The target was a TerB family tellurite resistance protein from Flammeovirga, or possibly one domain of it. Its binding site was mostly helical, with a few loop residues, and mixed hydrophobic side chains with polar and charged ones.

Target sequence: MLFEKNEKKAVVKVVNDMMLSDGVIDVQEVVYLSLLKKKFKFDDKFIEESKKLTTSDSVSILKGMPDQKKEWVMKILFEMANVDNDFDANEKILLENIRVLIDYKG

Starting binder, a 117-residue nanobody: QVQLQESGGGLVEAGGSLRLSCLGSGLTSSILAMGWFRQAPGKEREFVASIAIGSGSTNYADSVKGRFTISRDNAKNTVYLQMSSLKPEDTAVYYCAGILEGFQYVWGQGTQVTVSS

Modelled complex:
């Protein structure tokens, strides 16, 4: 499944925003972003470019994707949130809201 | 800054209805979504319903589907939760929440809903 460049930026932005949303960078979440670099074949410069998007713009790009791509994104976000088996209520809530924001029914 | 204020909570008999309101103030253009959460004594806060501000798309927890409706007043920064067919297990403090840029949350102070049998 091929993502377009703007779609990859939006995914990276949303992952990064989710990672930072609690105000503390988790080492496991940073490692997971590194794994995403391998899957999308991007570097740290691409991450810096993705940060120039707003959360709103990124969500809009993801919303415009076909459901198959949206499903993939939601699976990645779920795996990231559950990486240490400490999937708390706030992460659950955020995932449900991201699903609504990108209009993925499931 | 964004501030949220809930209203409309109270005591109601089982099978009854209530309508909660959440008024947003401040820099409300930064809100991506608004929603309702609830917390019963001794339990974790749980998702109830949400609405995406741009699209109007809604989502509901399974426990409230068909009984609760979230809506938004287009002319005001106000979100409503219409609750019907209320059950004693719906008793909780209901919190309005907003999601901002960077997925930062803003919370209201909560409004008590008590459903008597």
């Amino acid at each position: 499944m091929l993502f377009e460049k703007n779609e990859k930026k939006a995914v990276v932005k949303v992952v990064n925003d989710m990672m930072l949303s609690d105000g503390v960078i988790d080492v496991q979440e940073v490692v997971y972003l590194s794994l995403l670099k391998k899957k999308f074949k991007f570097d740290d410069k691409f991450i810096e470019e993705s940060k120039k998007l707003t959360t709103s713009d990124s969500v809009s790009i993801l919303k415009g994707m076909p459901d198959q791509k949206k499903e993939w994104v939601m699976k990645i976000l779920f795996e990231m949130a559950n990486v240490d088996n400490d999937f708390d209520a706030n992460e659950k809530i955020l995932l449900e809201n991201i699903r609504v924001l990108i209009d993925y029914k499931g | 800054q964004v501030q949220l204020q809930e209203s409309g909570g109270g005591l109601v008999e089982a099978g009854g209805s209530l309508r909660l309101s959440c008024l947003g103030s401040g820099l409300t253009s930064s809100i991506l979504a608004m929603g309702w959460f609830r917390q019963a004594p001794g339990k974790e806060r749980e998702f109830v319903a949400s609405i995406a501000i741009g699209s109007g798309s809604t989502n509901y927890a399974d426990s409230v589907k068909g009984r609760f409706t979230i809506s938004r007043d287009n002319a005001k920064n106000t979100v409503y939760l219409q609750m019907s067919s209320l059950k004693p297990e719906d008793t909780a403090v209901y919190y309005c929440a907003g999601i901002l840029e960077g997925f930062q949350y803003v919370w209201g102070q909560g409004t008590q809903v008590t459903v008597s049998s």

Residues were numbered sequentially along each chain. All structures and binding outcomes were computed, not measured. Each design was made from the current lead, initially the starting nanobody, and its mutations were carried forward only if it outranked that lead. All mutations were in the binder.

## Design 1

For the Thr58 to Val variant, predicted affinity stayed level with the current lead. This CDR2 threonine had no steady target contact, and valine only grazed target Val100. Exchanging a hydroxyl for a methyl group probably mattered little so far toward the edge.

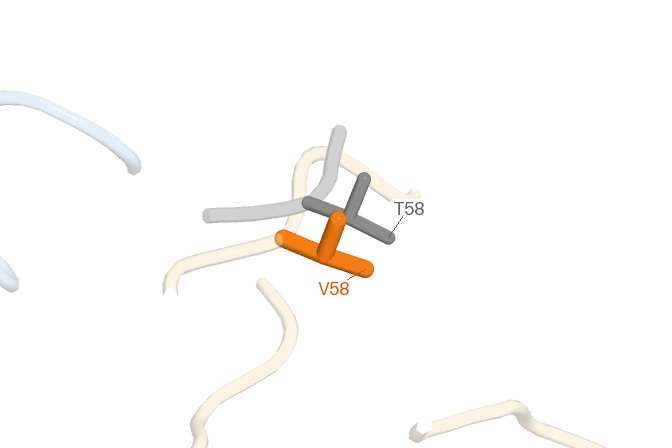
Thr58 to Val, with no target residue near enough to draw; close-ups show old side chains in gray, new ones in orange and target residues in blue. Dashes in these pictures mark polar contacts in a single prediction; only those that persist from model to model count as bonds in the text.

## Design 2

When Leu32 to Ile and Ser55 to Asp were introduced, the prediction was no change in binding. In CDR1, Leu32 had rested against target Thr55, Ser56 and Leu101, and isoleucine lost the Ser56 contact. In CDR2, Asp55 turned a faint contact with target Lys63 into a salt bridge. Binder Glu101 gained another with target Lys13, but hydrogen bonds to target Ser21, Ser56 and Asn97 disappeared, so gains and losses may have cancelled.

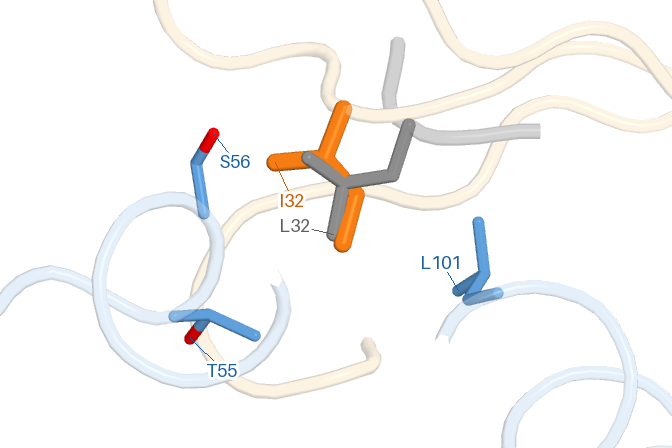
Leu32 to Ile, with target Thr55, Ser56 and Leu101.

## Design 3

With Gln104 to Arg, the modelled interface was likely as good as the current lead's. The CDR3 glutamine had lain against target Ser21 and hydrogen-bonded to its backbone, whereas arginine found no steady partner. That contact therefore appeared dispensable.

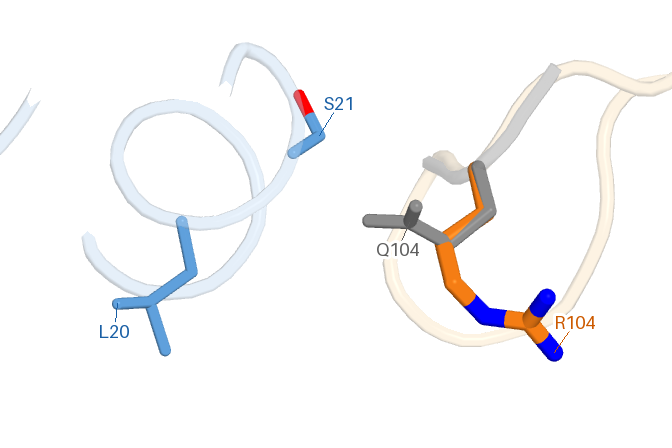
Gln104 to Arg, with target Leu20 and Ser21.

## Design 4

On mutation of Phe103 to His, predicted binding suffered severely. The CDR3 phenylalanine had nestled among target Val14, Asp17, Met18, Thr55, Val59, Leu94 and Ile98, while the variant could not be placed with confidence. A smaller, more polar ring was probably a poor match for this largely hydrophobic pocket.

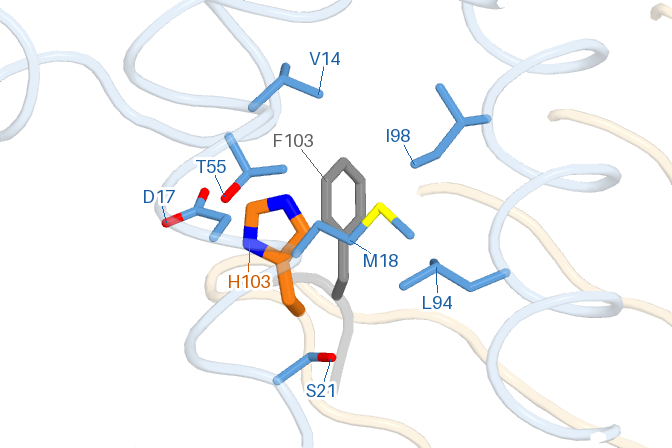
Phe103 to His, laid onto the earlier pose, with target Val14, Asp17, Met18, Ser21, Thr55, Leu94 and Ile98.

## Design 5

Binding with Thr58 to Ala and Gly102 to Asp was predicted to worsen sharply. Binder Thr58 had made no steady contact, but the backbone of Gly102 in CDR3 had hydrogen-bonded to target Thr55. No reliable pose emerged. Aspartate may have crowded the loop or repelled nearby target Asp17, although neither mutation was tested alone.

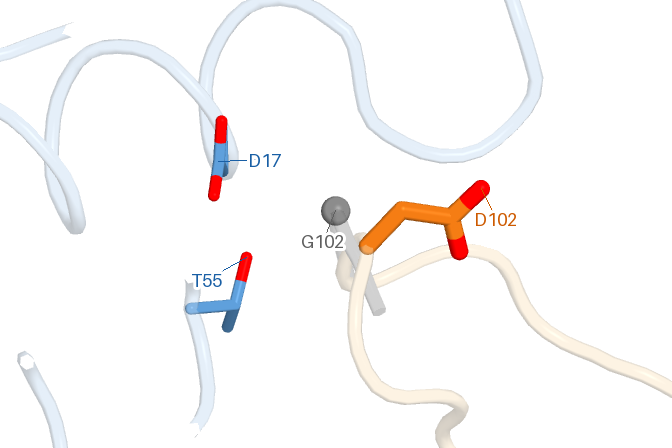
Gly102 to Asp, with target Asp17 and Thr55.

## Design 6

For the variant combining Ser55 to Thr, Ser57 to Asn and Asn59 to Ser, predicted affinity rose. Binder Thr55 settled against target Lys63, which serine had only brushed. Asn57 replaced faint contacts with hydrogen bonds to target Asp103 and the Val100 backbone, as suits an amide's longer reach. Ser59 lay against target Glu96 and kept the hydrogen bond to it, but gave up asparagine's contacts with target Arg99 and Val100. These CDR2 mutations shared the credit, and all three entered the current lead.

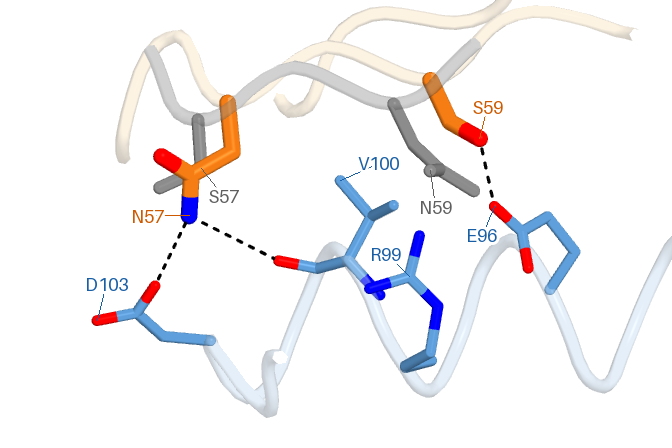
Asn59 to Ser and Ser57 to Asn, with target Glu96, Arg99, Val100 and Asp103.

## Design 7

When Ile99 to Leu and Gln104 to Lys were introduced in CDR3, the prediction was improved binding. Leu99 kept isoleucine's contact with target Asn97 and also reached target Leu94, while Lys104, like the glutamine in the current lead, only skimmed target Ser21. Binder Glu101 moved away from target Lys13 and Asp17 and regained a hydrogen bond to the target Ser56 backbone. Added hydrophobic packing was a plausible but unisolated cause, and both mutations were kept.

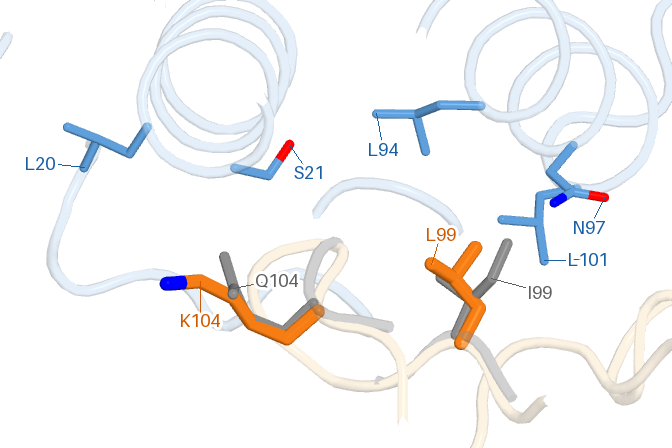
Ile99 to Leu and Gln104 to Lys, with target Leu20, Ser21, Leu94, Asn97 and Leu101.

## Design 8

With Lys104 to Arg and Tyr105 to His, the modelled interface was likely equal to the current lead's. Arg104 lost lysine's slight contact with target Ser21. His105 preserved tyrosine's hydrogen bond to target Asn97 and leaned on target Ile93, suggesting that either polar ring could serve here. Binder Thr55 and Asn57 both lost hydrogen bonds to the target Val100 backbone without a net penalty.

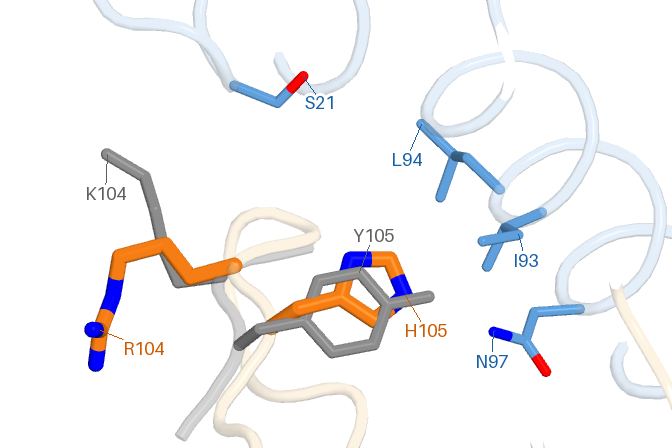
Tyr105 to His and Lys104 to Arg, with target Ser21, Ile93, Leu94 and Asn97.

## Design 9

On mutation of Ser59 to Thr and Leu99 to Ile, predicted binding suffered. Thr59 still touched target Glu96 but no longer hydrogen-bonded to it, and Ile99 kept target Asn97 but lost Leu94. Binder Ala52 and Thr55 also lost their contacts with target Val100. Either new side chain, both branched close to the backbone, may have fitted less well.

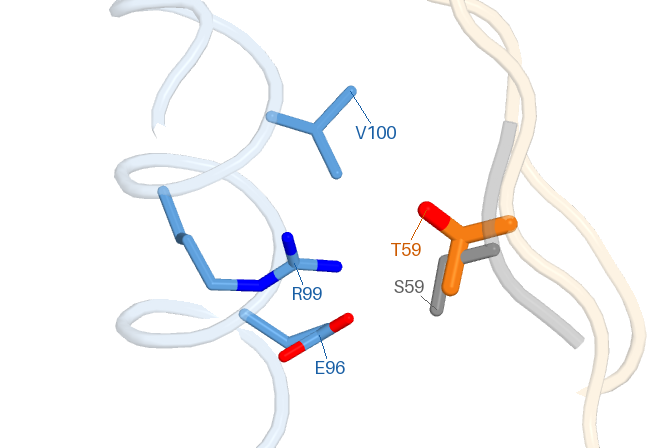
Ser59 to Thr, with target Glu96, Arg99 and Val100.

## Design 10

Binding with Thr55 to Leu was predicted to worsen greatly. The binder's threonine had hydrogen-bonded to the target Val100 backbone, whereas leucine lay against target Lys63. Binder Ala52 lost contact with Val100, and binder Glu101 approached the like charge of target Asp17. Since design 8 had tolerated losing the same hydrogen bond, the contacts did not fully explain the drop. Leucine may have been too bulky or nonpolar for a position that had accepted serine, aspartate and threonine.

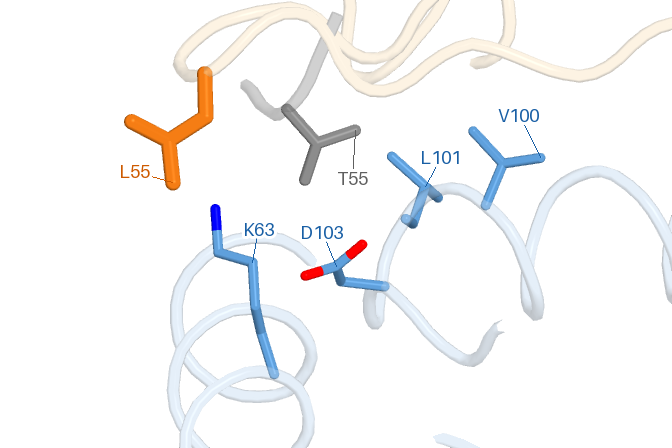
Thr55 to Leu, with target Lys63, Val100, Leu101 and Asp103.

## Design 11

For the Ala33 to Leu variant, predicted affinity rose. The CDR1 alanine had scarcely reached target Leu101, while leucine pressed against both Leu101 and Asn97, probably filling spare room. This apparently outweighed lost hydrogen bonds to the target Val100 and Ser56 backbones, looser contact between binder Leu99 and target Asn97, and the approach of binder Glu101 to target Asp17. The design became the current lead.

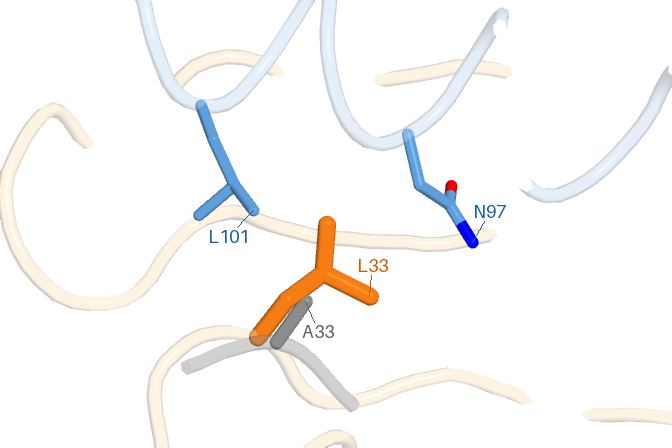
Ala33 to Leu, with target Asn97 and Leu101.

## Design 12

When Leu32 to Lys, Thr58 to Ile and Gly102 to Gln were introduced, the prediction was severely impaired binding. Lys32 traded leucine's packing against target Thr55, Ser56 and Leu101 for a hydrogen bond to Ser56. Ile58 lost a marginal contact with target Val100. Gln102 kept the backbone hydrogen bond to target Thr55 and pressed against target Asp17. Lost hydrophobic packing or crowding at binder position 102 could have been responsible.

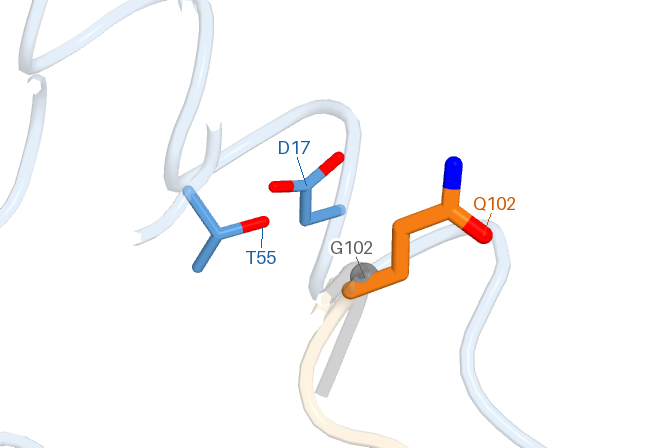
Gly102 to Gln, with target Asp17 and Thr55.

## Design 13

With Leu32 to Val and Asn57 to Ser, the modelled interface was likely far worse than the current lead's. Val32 kept target Ser56 and Leu101 but no longer reached target Thr55. Ser57 touched target Val100 but lacked asparagine's hydrogen bonds to that residue's backbone and to target Asp103. Both shorter side chains thus gave up contacts.

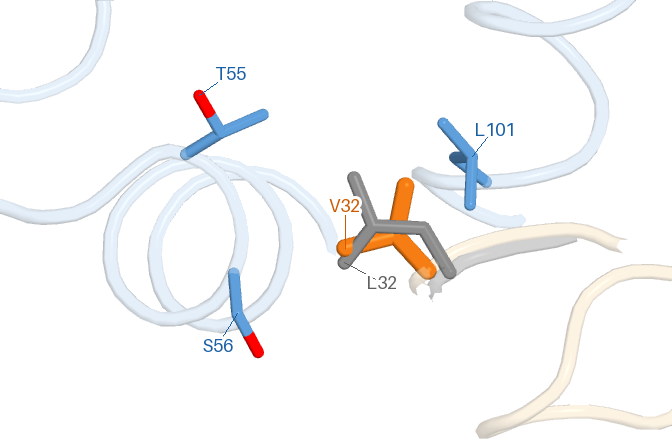
Leu32 to Val, with target Thr55, Ser56 and Leu101.

## Design 14

On mutation of Leu32 to Val alone, predicted binding suffered. Valine again touched target Ser56 and Leu101 but fell short of target Thr55, suggesting that the position needed a larger hydrophobic group. The decline was smaller than in design 13, implying that Asn57 to Ser had added to that loss.

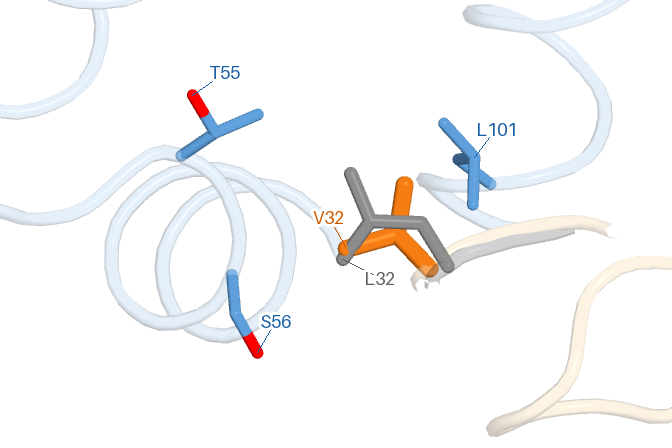
Leu32 to Val as a single mutation, with target Thr55, Ser56 and Leu101.

## Design 15

Binding with Ser59 to Gln, Leu99 to Ile and Glu101 to Met was predicted to worsen drastically. Ser59 had hydrogen-bonded to target Glu96, and Leu99 had made only light contacts. Glu101 in CDR3 had lain along target Thr54 and Thr55, hydrogen-bonding to the latter's side chain and backbone. Methionine was unlikely to replace those bonds, but with no trustworthy pose and three mutations, the cause remained open.

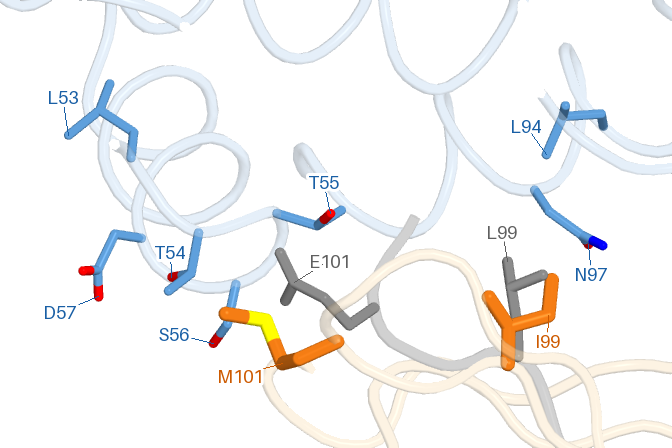
Glu101 to Met and Leu99 to Ile, laid onto the earlier pose, with target Leu53, Thr54, Thr55, Ser56, Asp57, Leu94 and Asn97.

## Design 16

For the variant combining Leu32 to Asp, Ala52 to Gly and Glu101 to Asp, predicted affinity fell steeply. The model gave no dependable pose. Asp32 put a charge where leucine had covered target Leu101, Gly52 removed a CDR2 methyl group that had touched target Val100 and Leu101, and Asp101 shortened the side chain that had bonded to target Thr55. Any of these could have contributed.

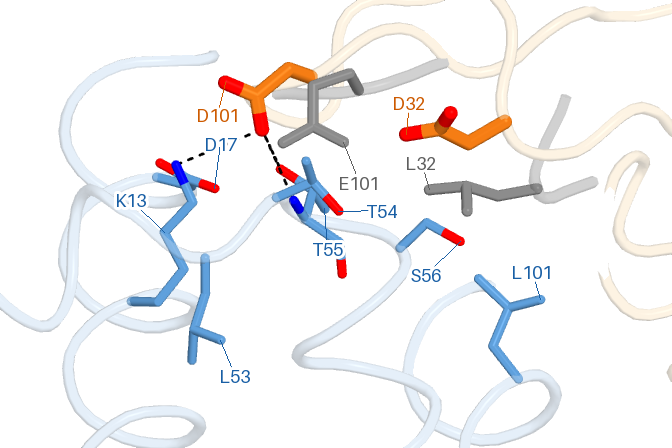
Glu101 to Asp and Leu32 to Asp, with target Lys13, Asp17, Leu53, Thr54, Thr55, Ser56 and Leu101.

## Design 17

When Glu101 to Thr was introduced, the prediction was impaired binding. Threonine only grazed target Thr55, losing glutamate's hydrogen bonds and its packing against target Thr54. Removing the like charge near target Asp17 did not compensate, probably because threonine was too short to replace those contacts.

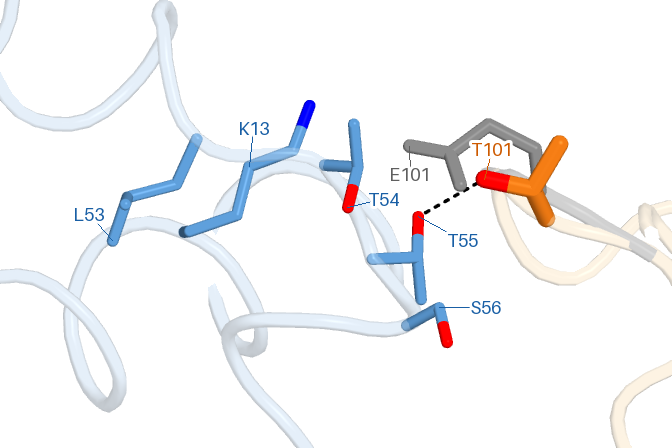
Glu101 to Thr, with target Lys13, Leu53, Thr54, Thr55 and Ser56.

## Design 18

With Glu101 to Gln, the modelled interface was likely on a par with the current lead's. Glutamine lost target Thr54 but stayed against target Thr55, hydrogen-bonding to its backbone and to the backbone and side chain of target Ser56. Set beside design 17, this suggested that length and hydrogen bonding mattered more than charge.

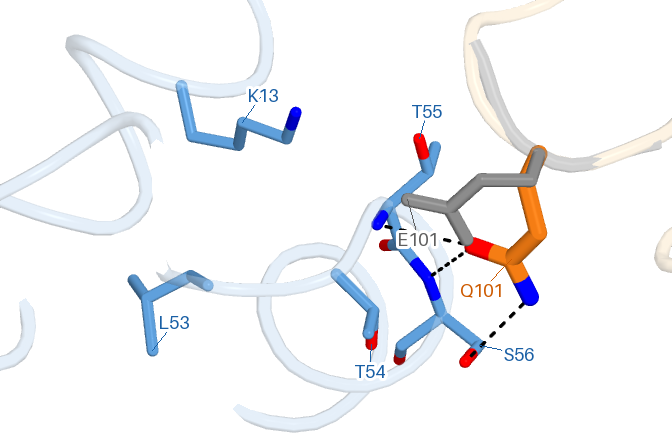
Glu101 to Gln, with target Lys13, Leu53, Thr54, Thr55 and Ser56.

## Final design and target preferences

Design 11 was the best overall, with a confidently modelled interface and far better predicted binding than the starting nanobody. It carried Ala33 to Leu, Ser55 to Thr, Ser57 to Asn, Asn59 to Ser, Ile99 to Leu and Gln104 to Lys.

Final sequence: QVQLQESGGGLVEAGGSLRLSCLGSGLTSSILLMGWFRQAPGKEREFVASIAIGTGNTSYADSVKGRFTISRDNAKNTVYLQMSSLKPEDTAVYYCAGLLEGFKYVWGQGTQVTVSS

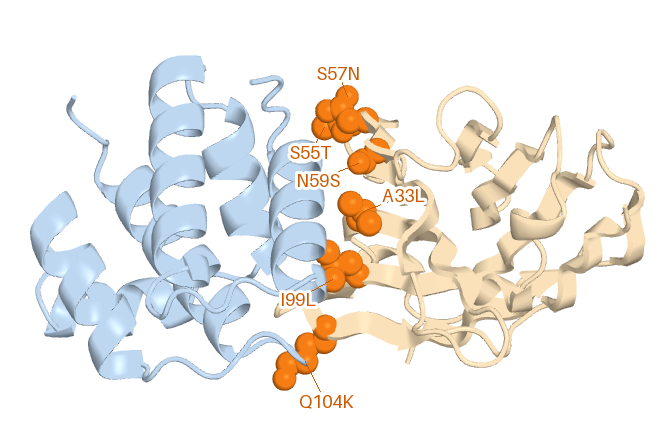
The final complex, with the target in pale blue, the binder in pale orange and side chains that differ from the start as orange spheres.

The predictions favored a hydrophobic core, with binder Phe103 in the pocket lined by target Val14, Met18, Val59, Leu94 and Ile98, and binder Leu32 and Leu33 against target Leu101. Binder Ala52 adjoined this patch, and framework Phe37 and Phe47, which were never varied, covered target Ile93.

Around the core, they favored polar side chains of suitable reach: glutamate or glutamine at binder position 101 for target Thr55, Asn57 for target Asp103 and the Val100 backbone, Ser59 for target Glu96, and a small polar residue at binder position 55. Binder Leu99 and Gly102 were also preferred, though only in combined comparisons. Binder positions 58, 104 and 105 accepted some substitutions without gain.

The clearest binder mutations to avoid were Phe103 to His, Thr55 to Leu, and those shortening Leu32 to Val, Asn57 to Ser or Glu101 to Thr. Charges at binder position 32 and side chains at 102 appeared only in designs predicted to bind much more weakly, but always alongside other mutations.